# Nanobody substitutions at a PIN domain surface

A binder to this site on a PIN domain-containing protein from Chloroflexota must cover exposed nonpolar side chains while accommodating the charges and polar groups between them. The effects reported here, like the structures, come from computer prediction and may differ from real binding.

Target sequence: MNDRPPIFVDTGPWIGLMDPRDQWRNDAEREMATLNQQGRILVTTNWVLAEAYTGLVDRISRAAIARLRAMVYESSLIKVVRIDEFIEIAAWRKFLRYDDKDVSMTDCTSFAVMEQFGLNMAFTFDEHFRQVGFLALPQIDQE

Starting nanobody sequence: DVQLVESGGGLVQPGGSLRLSCAASESIAGILALAWYRQGPGEQRELVAVIWDGGQTYYADSVKGRFTISRDNAKNMVYLLMSNLRPEDTAVYYCNRDRYAPWGQGTQVTVSS

Modelled complex:
Amino acid sequence: MNDRPPIFVDTGPWIGLMDPRDQWRNDAEREMATLNQQGRILVTTNWVLAEAYTGLVDRISRAAIARLRAMVYESSLIKVVRIDEFIEIAAWRKFLRYDDKDVSMTDCTSFAVMEQFGLNMAFTFDEHFRQVGFLALPQIDQE
Amino acid sequence: DVQLVESGGGLVQPGGSLRLSCAASESIAGILALAWYRQGPGEQRELVAVIWDGGQTYYADSVKGRFTISRDNAKNMVYLLMSNLRPEDTAVYYCNRDRYAPWGQGTQVTVSS
Repeated sequence: MNDRPPIFVDTGPWIGLMDPRDQWRNDAEREMATLNQQGRILVTTNWVLAEAYTGLVDRISRAAIARLRAMVYESSLIKVVRIDEFIEIAAWRKFLRYDDKDVSMTDCTSFAVMEQFGLNMAFTFDEHFRQVGFLALPQIDQE
Repeated sequence: DVQLVESGGGLVQPGGSLRLSCAASESIAGILALAWYRQGPGEQRELVAVIWDGGQTYYADSVKGRFTISRDNAKNMVYLLMSNLRPEDTAVYYCNRDRYAPWGQGTQVTVSS
């Protein structure tokens, strides 16, 4: 019985998985392989994916970006949450509240989605997730 | 937008079972996730269970092994089968597609002798 909570996936991991030259490439591949092997449900958003596509536009071909999108939407274990008006309003309030941090509006929509599903863990290379109280993968190896 | 109406609540003894229903005004086949939430007396609303469009489920620790969420896309229904009920399960139960969308009236579940 797999009752482990889903993992939220941020922009950095999507970029790292697709761009062979990305500084996080090896970390992204290793962590994703682990999550897939565990059969984890992965949650991301259409805003995160839009950031990833935009970040990849000068790094890989449009055909490769299309393959990323196909892979994400064809997987039964990857759930893409569409940011609607209610989530956007909740995120806007968080954005105004975090005025002492360099947190993007997209991050705030991710935080709202994580709260929506009671998620406490994100696959991310962005320190803002830890700064607002979430746990982040990959974890530091303590062996 | 889609309206979700909860029903099936009631008074039940500890250890009892109850099935809650959530009727949707529109097709739920395209809805990524549907969830049950609950709010006990003086408490904040908390997530109870999620069912994804592919049938995968996720449960709050407090209800794992006792509650089962299901969806019937053909009937536009979401269900919560609650077993081995405890007094701390007393709450108004809500069905929603996300925490930030407007809430329905909910359905009261009271677990008491």

Residues are numbered sequentially along each chain, without an antibody numbering scheme. Each round altered the nanobody and was compared with the reference, the best design up to that point.

## Contacts across the three CDR loops

Round 1 combined L32G, G54N and P102L, and predicted binding was greatly reduced. In the reference, L32 in CDR1 rested against target K79 and V81, G54 in CDR2 grazed target K79, and P102 in CDR3 lay on target F86. The variant could not be placed reliably, and no single substitution could be blamed.

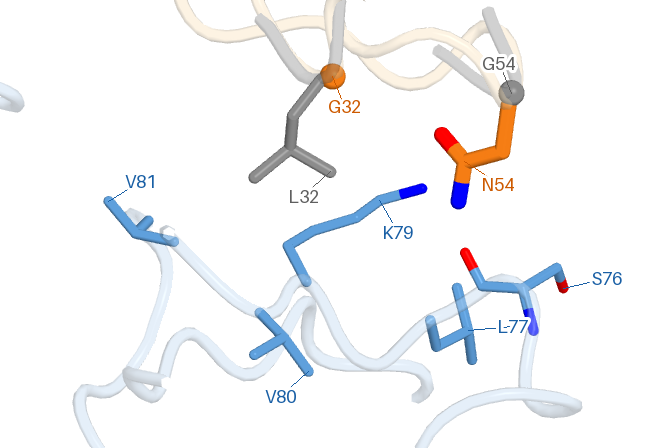
L32G and G54N overlaid on the reference pose near target K79 and V81, with old side chains gray, new ones orange and target residues blue. Each close-up shows one of several predicted models, with close polar atoms joined by dashes; the text follows the consensus of the predictions, so the two can differ.

In round 2, Q56H in CDR2 came out behind in the prediction. The glutamine had contacted target I41 and hydrogen-bonded to target K79 and the S76 backbone. A more rigid histidine may have missed those bonds, although the variant's pose was too uncertain to tell.

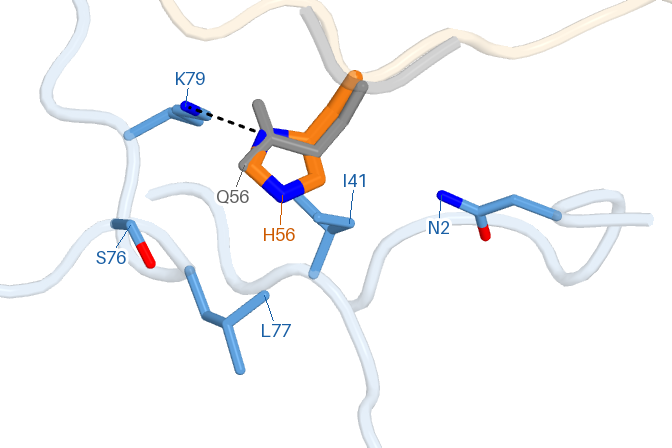
Q56H near target I41, S76 and K79.

D98L, in round 3, was predicted to impair binding severely. D98 in CDR3 lay against target Q116, close to the like charge of target D84. Leucine removed that repulsion but gave no dependable pose, suggesting that a nonpolar side chain suited these polar neighbors poorly.

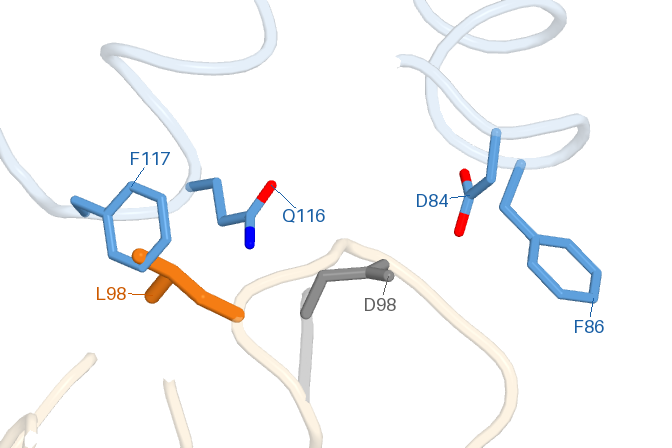
D98L overlaid on the reference pose near target D84 and Q116.

Round 4 introduced Y58D, which was predicted to destabilize the complex substantially. The CDR2 tyrosine had covered target P5 and P6, and its replacement left the pose unresolved. Aromatic rings stack well on proline, whereas a small carboxylate probably offered little to this surface.

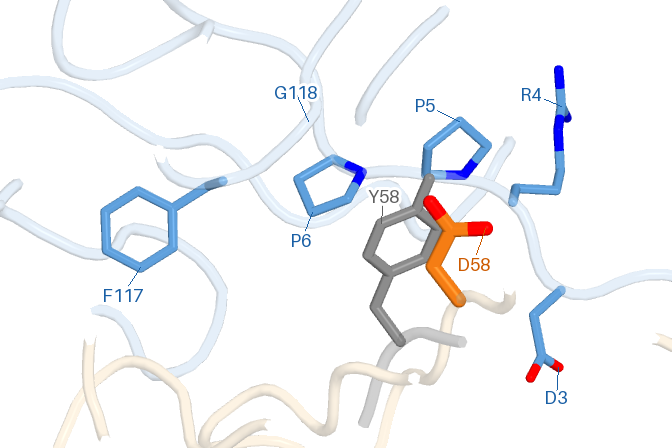
Y58D near target P5, P6 and F117.

Together, L32I, D98I and Y100M underperformed badly in silico in round 5. Besides altering positions 32 and 98, they removed a CDR3 tyrosine that nestled among target F86, I87, A90 and A112 and hydrogen-bonded to the A112 backbone. Methionine lacks both the ring and the hydroxyl, but no reliable pose emerged and the three effects were inseparable.

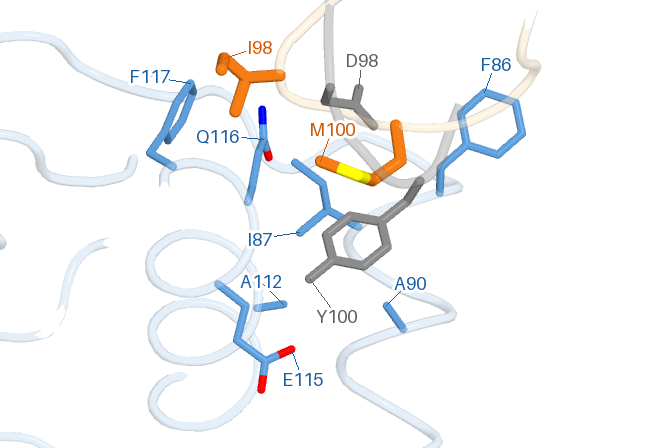
Y100M and D98I overlaid on the reference pose near target F86, I87, A112 and Q116.

## CDR1

With L32S in round 6, predicted binding was sharply reduced. Leucine had supplied a nonpolar surface to target V81 and K79, whose long side chain is largely hydrocarbon. Serine was probably too small and polar to do the same, and the model found no convincing placement.

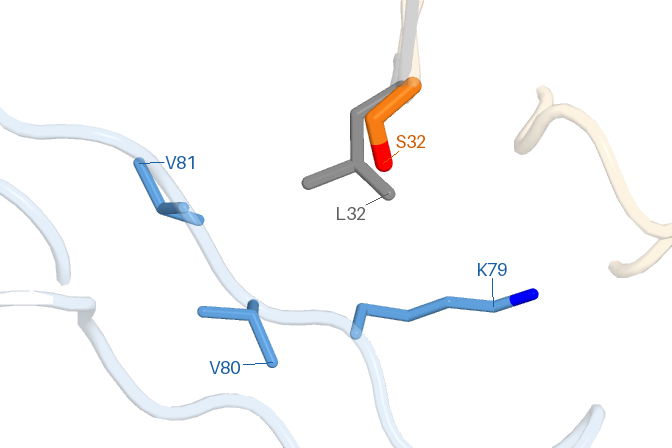
L32S overlaid on the reference pose near target K79 and V81.

In round 7, A33V came out far behind in the prediction. The alanine methyl group sat against target F117. Branched valine may have crowded that ring or the nanobody's own residues, but the uncertain pose could not confirm this.

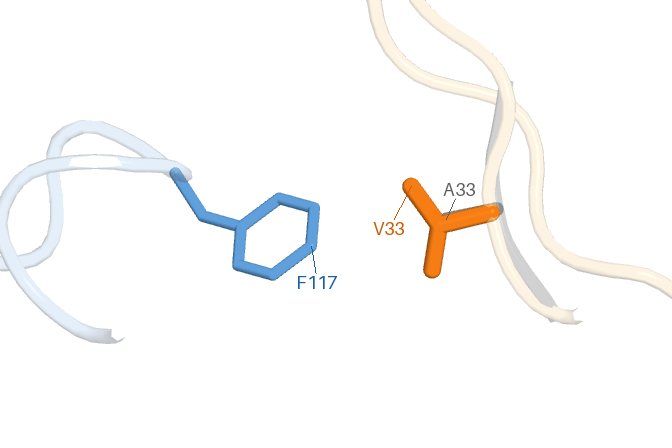
A33V overlaid on the reference pose beside target F117.

## CDR2 and CDR3

Round 8 combined Q56H, D98N and R99K, which were predicted to improve binding and were carried forward. N98 hydrogen-bonded to target D84 and touched target I87, replacing a like-charge pairing with a favorable one. H56 kept the contact with target I41 but lost both of the glutamine's hydrogen bonds. K99 stayed against target Q116 without the arginine's bond to the target E115 backbone, and framework K64 lost its bond to the target D3 backbone. Since Q56H alone had fallen behind, D98N was a plausible source of the gain, although it was never isolated.

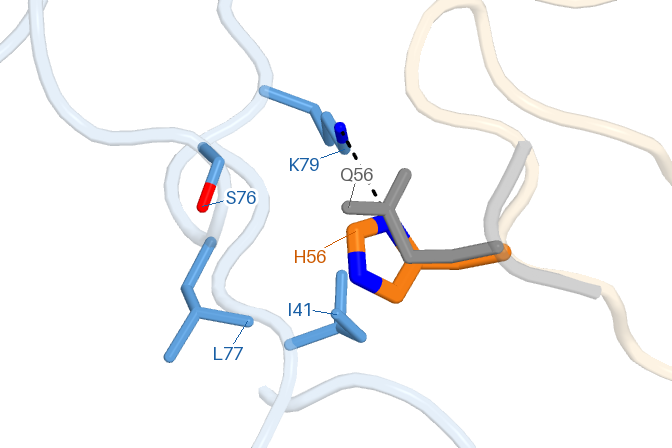
Q56H near target I41, S76 and K79.

In round 9, V50F, D53G and H56Y together were predicted to impair binding heavily. These CDR2 substitutions enlarged the side chains facing target F117 and I41 and eliminated the salt bridge from D53 to target K79. Crowding or the missing charge could have been responsible, but there was no trustworthy pose to distinguish them.

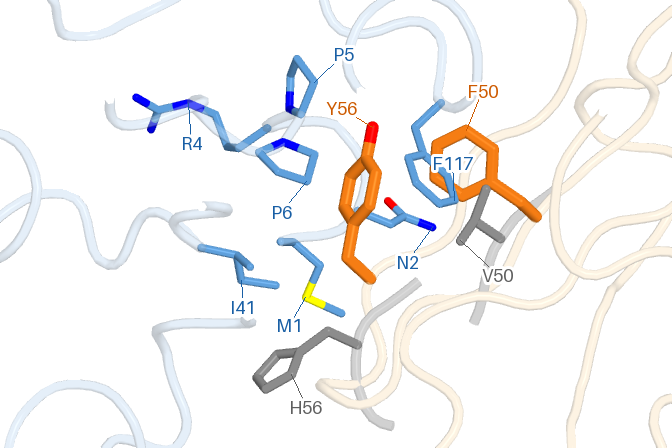
H56Y and V50F near target I41, P6 and F117.

V50G underperformed in silico in round 10. Unlike valine, glycine made no steady contact with target F117. Nanobody Y58 picked up a contact with that ring while losing one with target P5, and H56 reached target M1. These shifts apparently did not make up for the missing side chain.

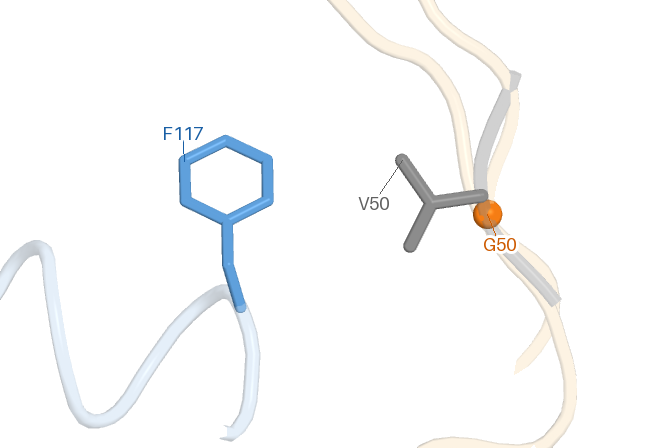
V50G beside target F117.

Predicted binding was reduced by N98S in round 11. Serine hydrogen-bonded to target Q116 but gave up the asparagine's bond to target D84 and its contact with target I87. Polarity alone thus seemed insufficient, with reach toward the aspartate also mattering.

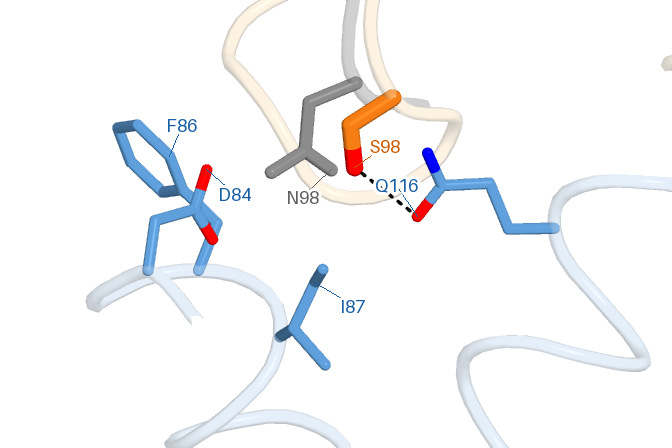
N98S near target D84, I87 and Q116.

## The edge near the target's N terminus

Round 12 introduced T57V, and predicted binding was essentially unchanged. T57 in CDR2 had only brushed target N2, and valine made no persistent contact, consistent with a peripheral position. The reference kept threonine.

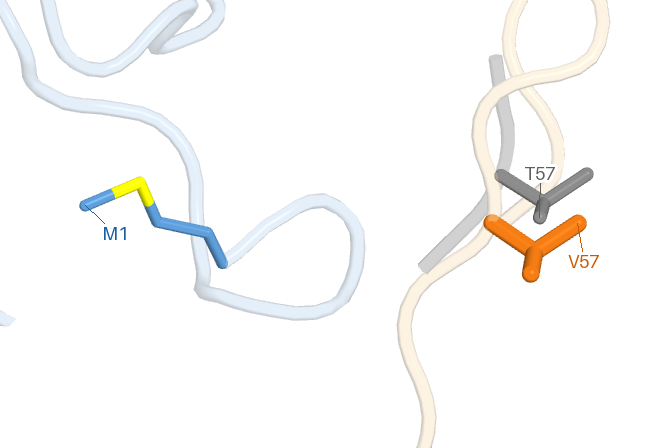
T57V near target M1.

T57S came out ahead in the prediction in round 13 and became the reference. Serine grazed target D3 as well as N2, a difference too small to explain the gain. In this design, neighboring H56 hydrogen-bonded to the backbone of target N2 and R4 and contacted target N2, D3 and I41. Removing a methyl group may therefore have helped indirectly, by letting the loop settle against the target's N terminus.

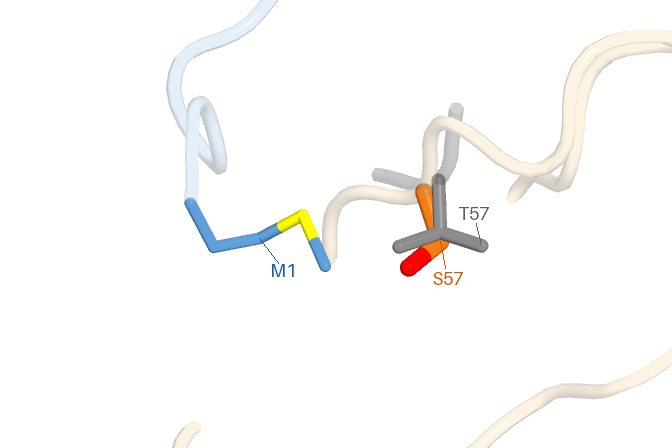
T57S near target M1.

## The aromatic contacts and position 98

In round 14, L32V, W52F and H56N left predicted binding about the same and were not retained. V32 touched target V80 instead of K79 and V81. F52 in CDR2 kept the tryptophan's contacts with target P6, V43 and K79 but lost V81 and F117. N56 stayed on target I41 and exchanged the N-terminal contacts for a hydrogen bond to target K79. In CDR3, N98 gained a contact with target I87 and Y100 one with target Q116, while R97 lost its backbone bond to Q116. Gains and losses apparently balanced.

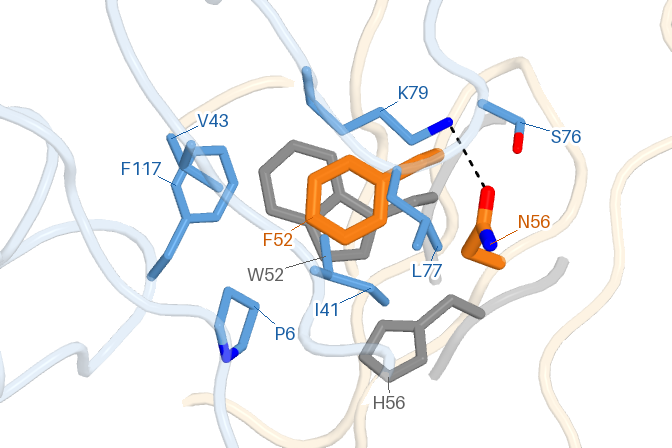
W52F and H56N near target P6, I41, V43 and K79.

N98F, in round 15, was predicted to destabilize the complex strongly. Phenylalanine could not reproduce the asparagine's hydrogen bond to target D84, and it put a bulky ring where the amide had met target Q116. As with leucine, no credible pose resulted, again suggesting a polar site.

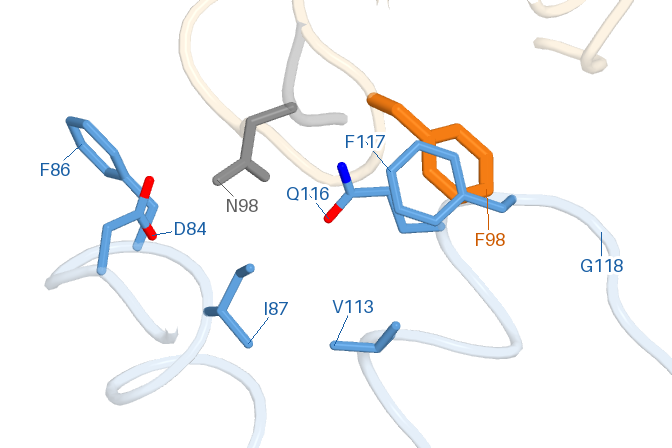
N98F overlaid on the reference pose near target D84, I87 and Q116.

Round 16 tested W52F alone, and predicted binding was greatly reduced. Tryptophan had spanned target P6, V43, K79, V81 and F117, and the variant with the smaller ring could not be positioned with confidence. The same substitution had been tolerated alongside L32V and H56N, so one or both may have compensated for the lost coverage.

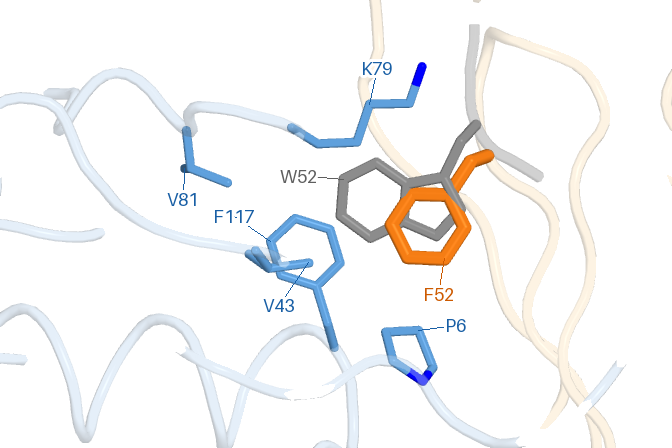
W52F near target P6, V43, K79, V81 and F117.

In round 17, Y100N came out far behind in the prediction. Asparagine was probably too short and polar to cover target F86, I87 and A90 or to reach the A112 backbone as tyrosine had. Its pose remained undetermined.

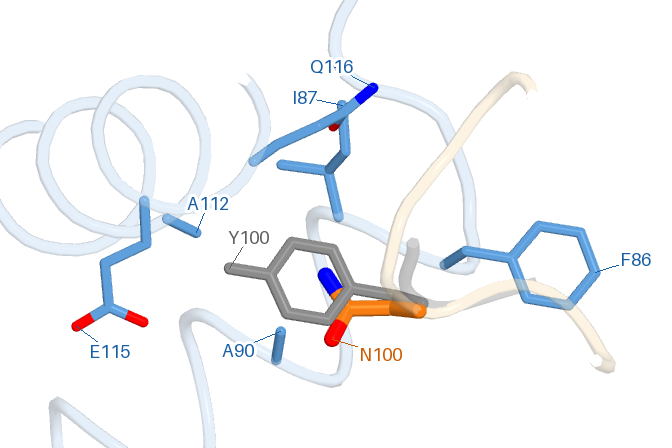
Y100N near target F86, I87, A90 and A112.

Round 18 combined H56E, N98W and Y100R, which underperformed markedly in silico. They replaced the histidine at the target's N terminus with an acid, set a large ring near target D84 and brought a charge to the nonpolar patch around target F86. Each could have been costly, but no reliable pose was obtained and their shares were unknown.

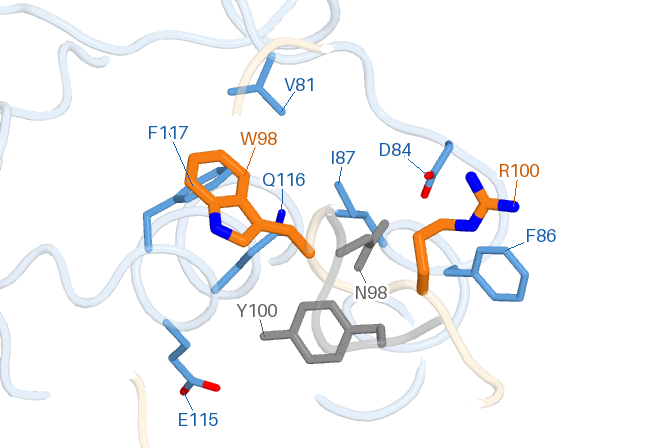
N98W and Y100R overlaid on the reference pose near target D84, F86, I87 and Q116.

## The resulting interface

The best design was that of round 13, carrying Q56H, T57S, D98N and R99K. It came out far ahead of the start in the prediction, and its modelled interface was of moderate confidence.

Final nanobody sequence: DVQLVESGGGLVQPGGSLRLSCAASESIAGILALAWYRQGPGEQRELVAVIWDGGHSYYADSVKGRFTISRDNAKNMVYLLMSNLRPEDTAVYYCNRNKYAPWGQGTQVTVSS

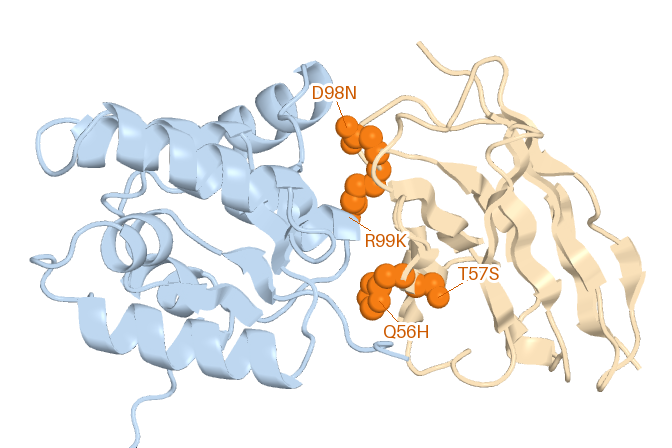
The final complex, with the target pale blue, the nanobody pale orange and side chains that differ from the start as orange spheres.

The predictions favored nonpolar side chains of the appropriate size around target F117: nanobody A33, V50 and W52, joined by framework L47. They also favored leucine at 32 against target K79 and V81, tyrosine at 58 over target P5 and P6, and tyrosine at 100 among target F86, I87, A90 and A112.

At the polar positions, the preferred design had a neutral amide at 98 bonding to target D84, with H56 and a small S57 beside the target's N terminus, although histidine's value depended on context. The salt bridge from D53 to target K79 and the bond from framework Y37 to the target Q116 backbone were retained but never tested individually.

The predictions argued against hydrophobic residues or serine at 98, extra bulk at 33, glycine at 50, and small polar residues at 32, 58 or 100. A smaller ring at 52 was tolerated only with accompanying substitutions.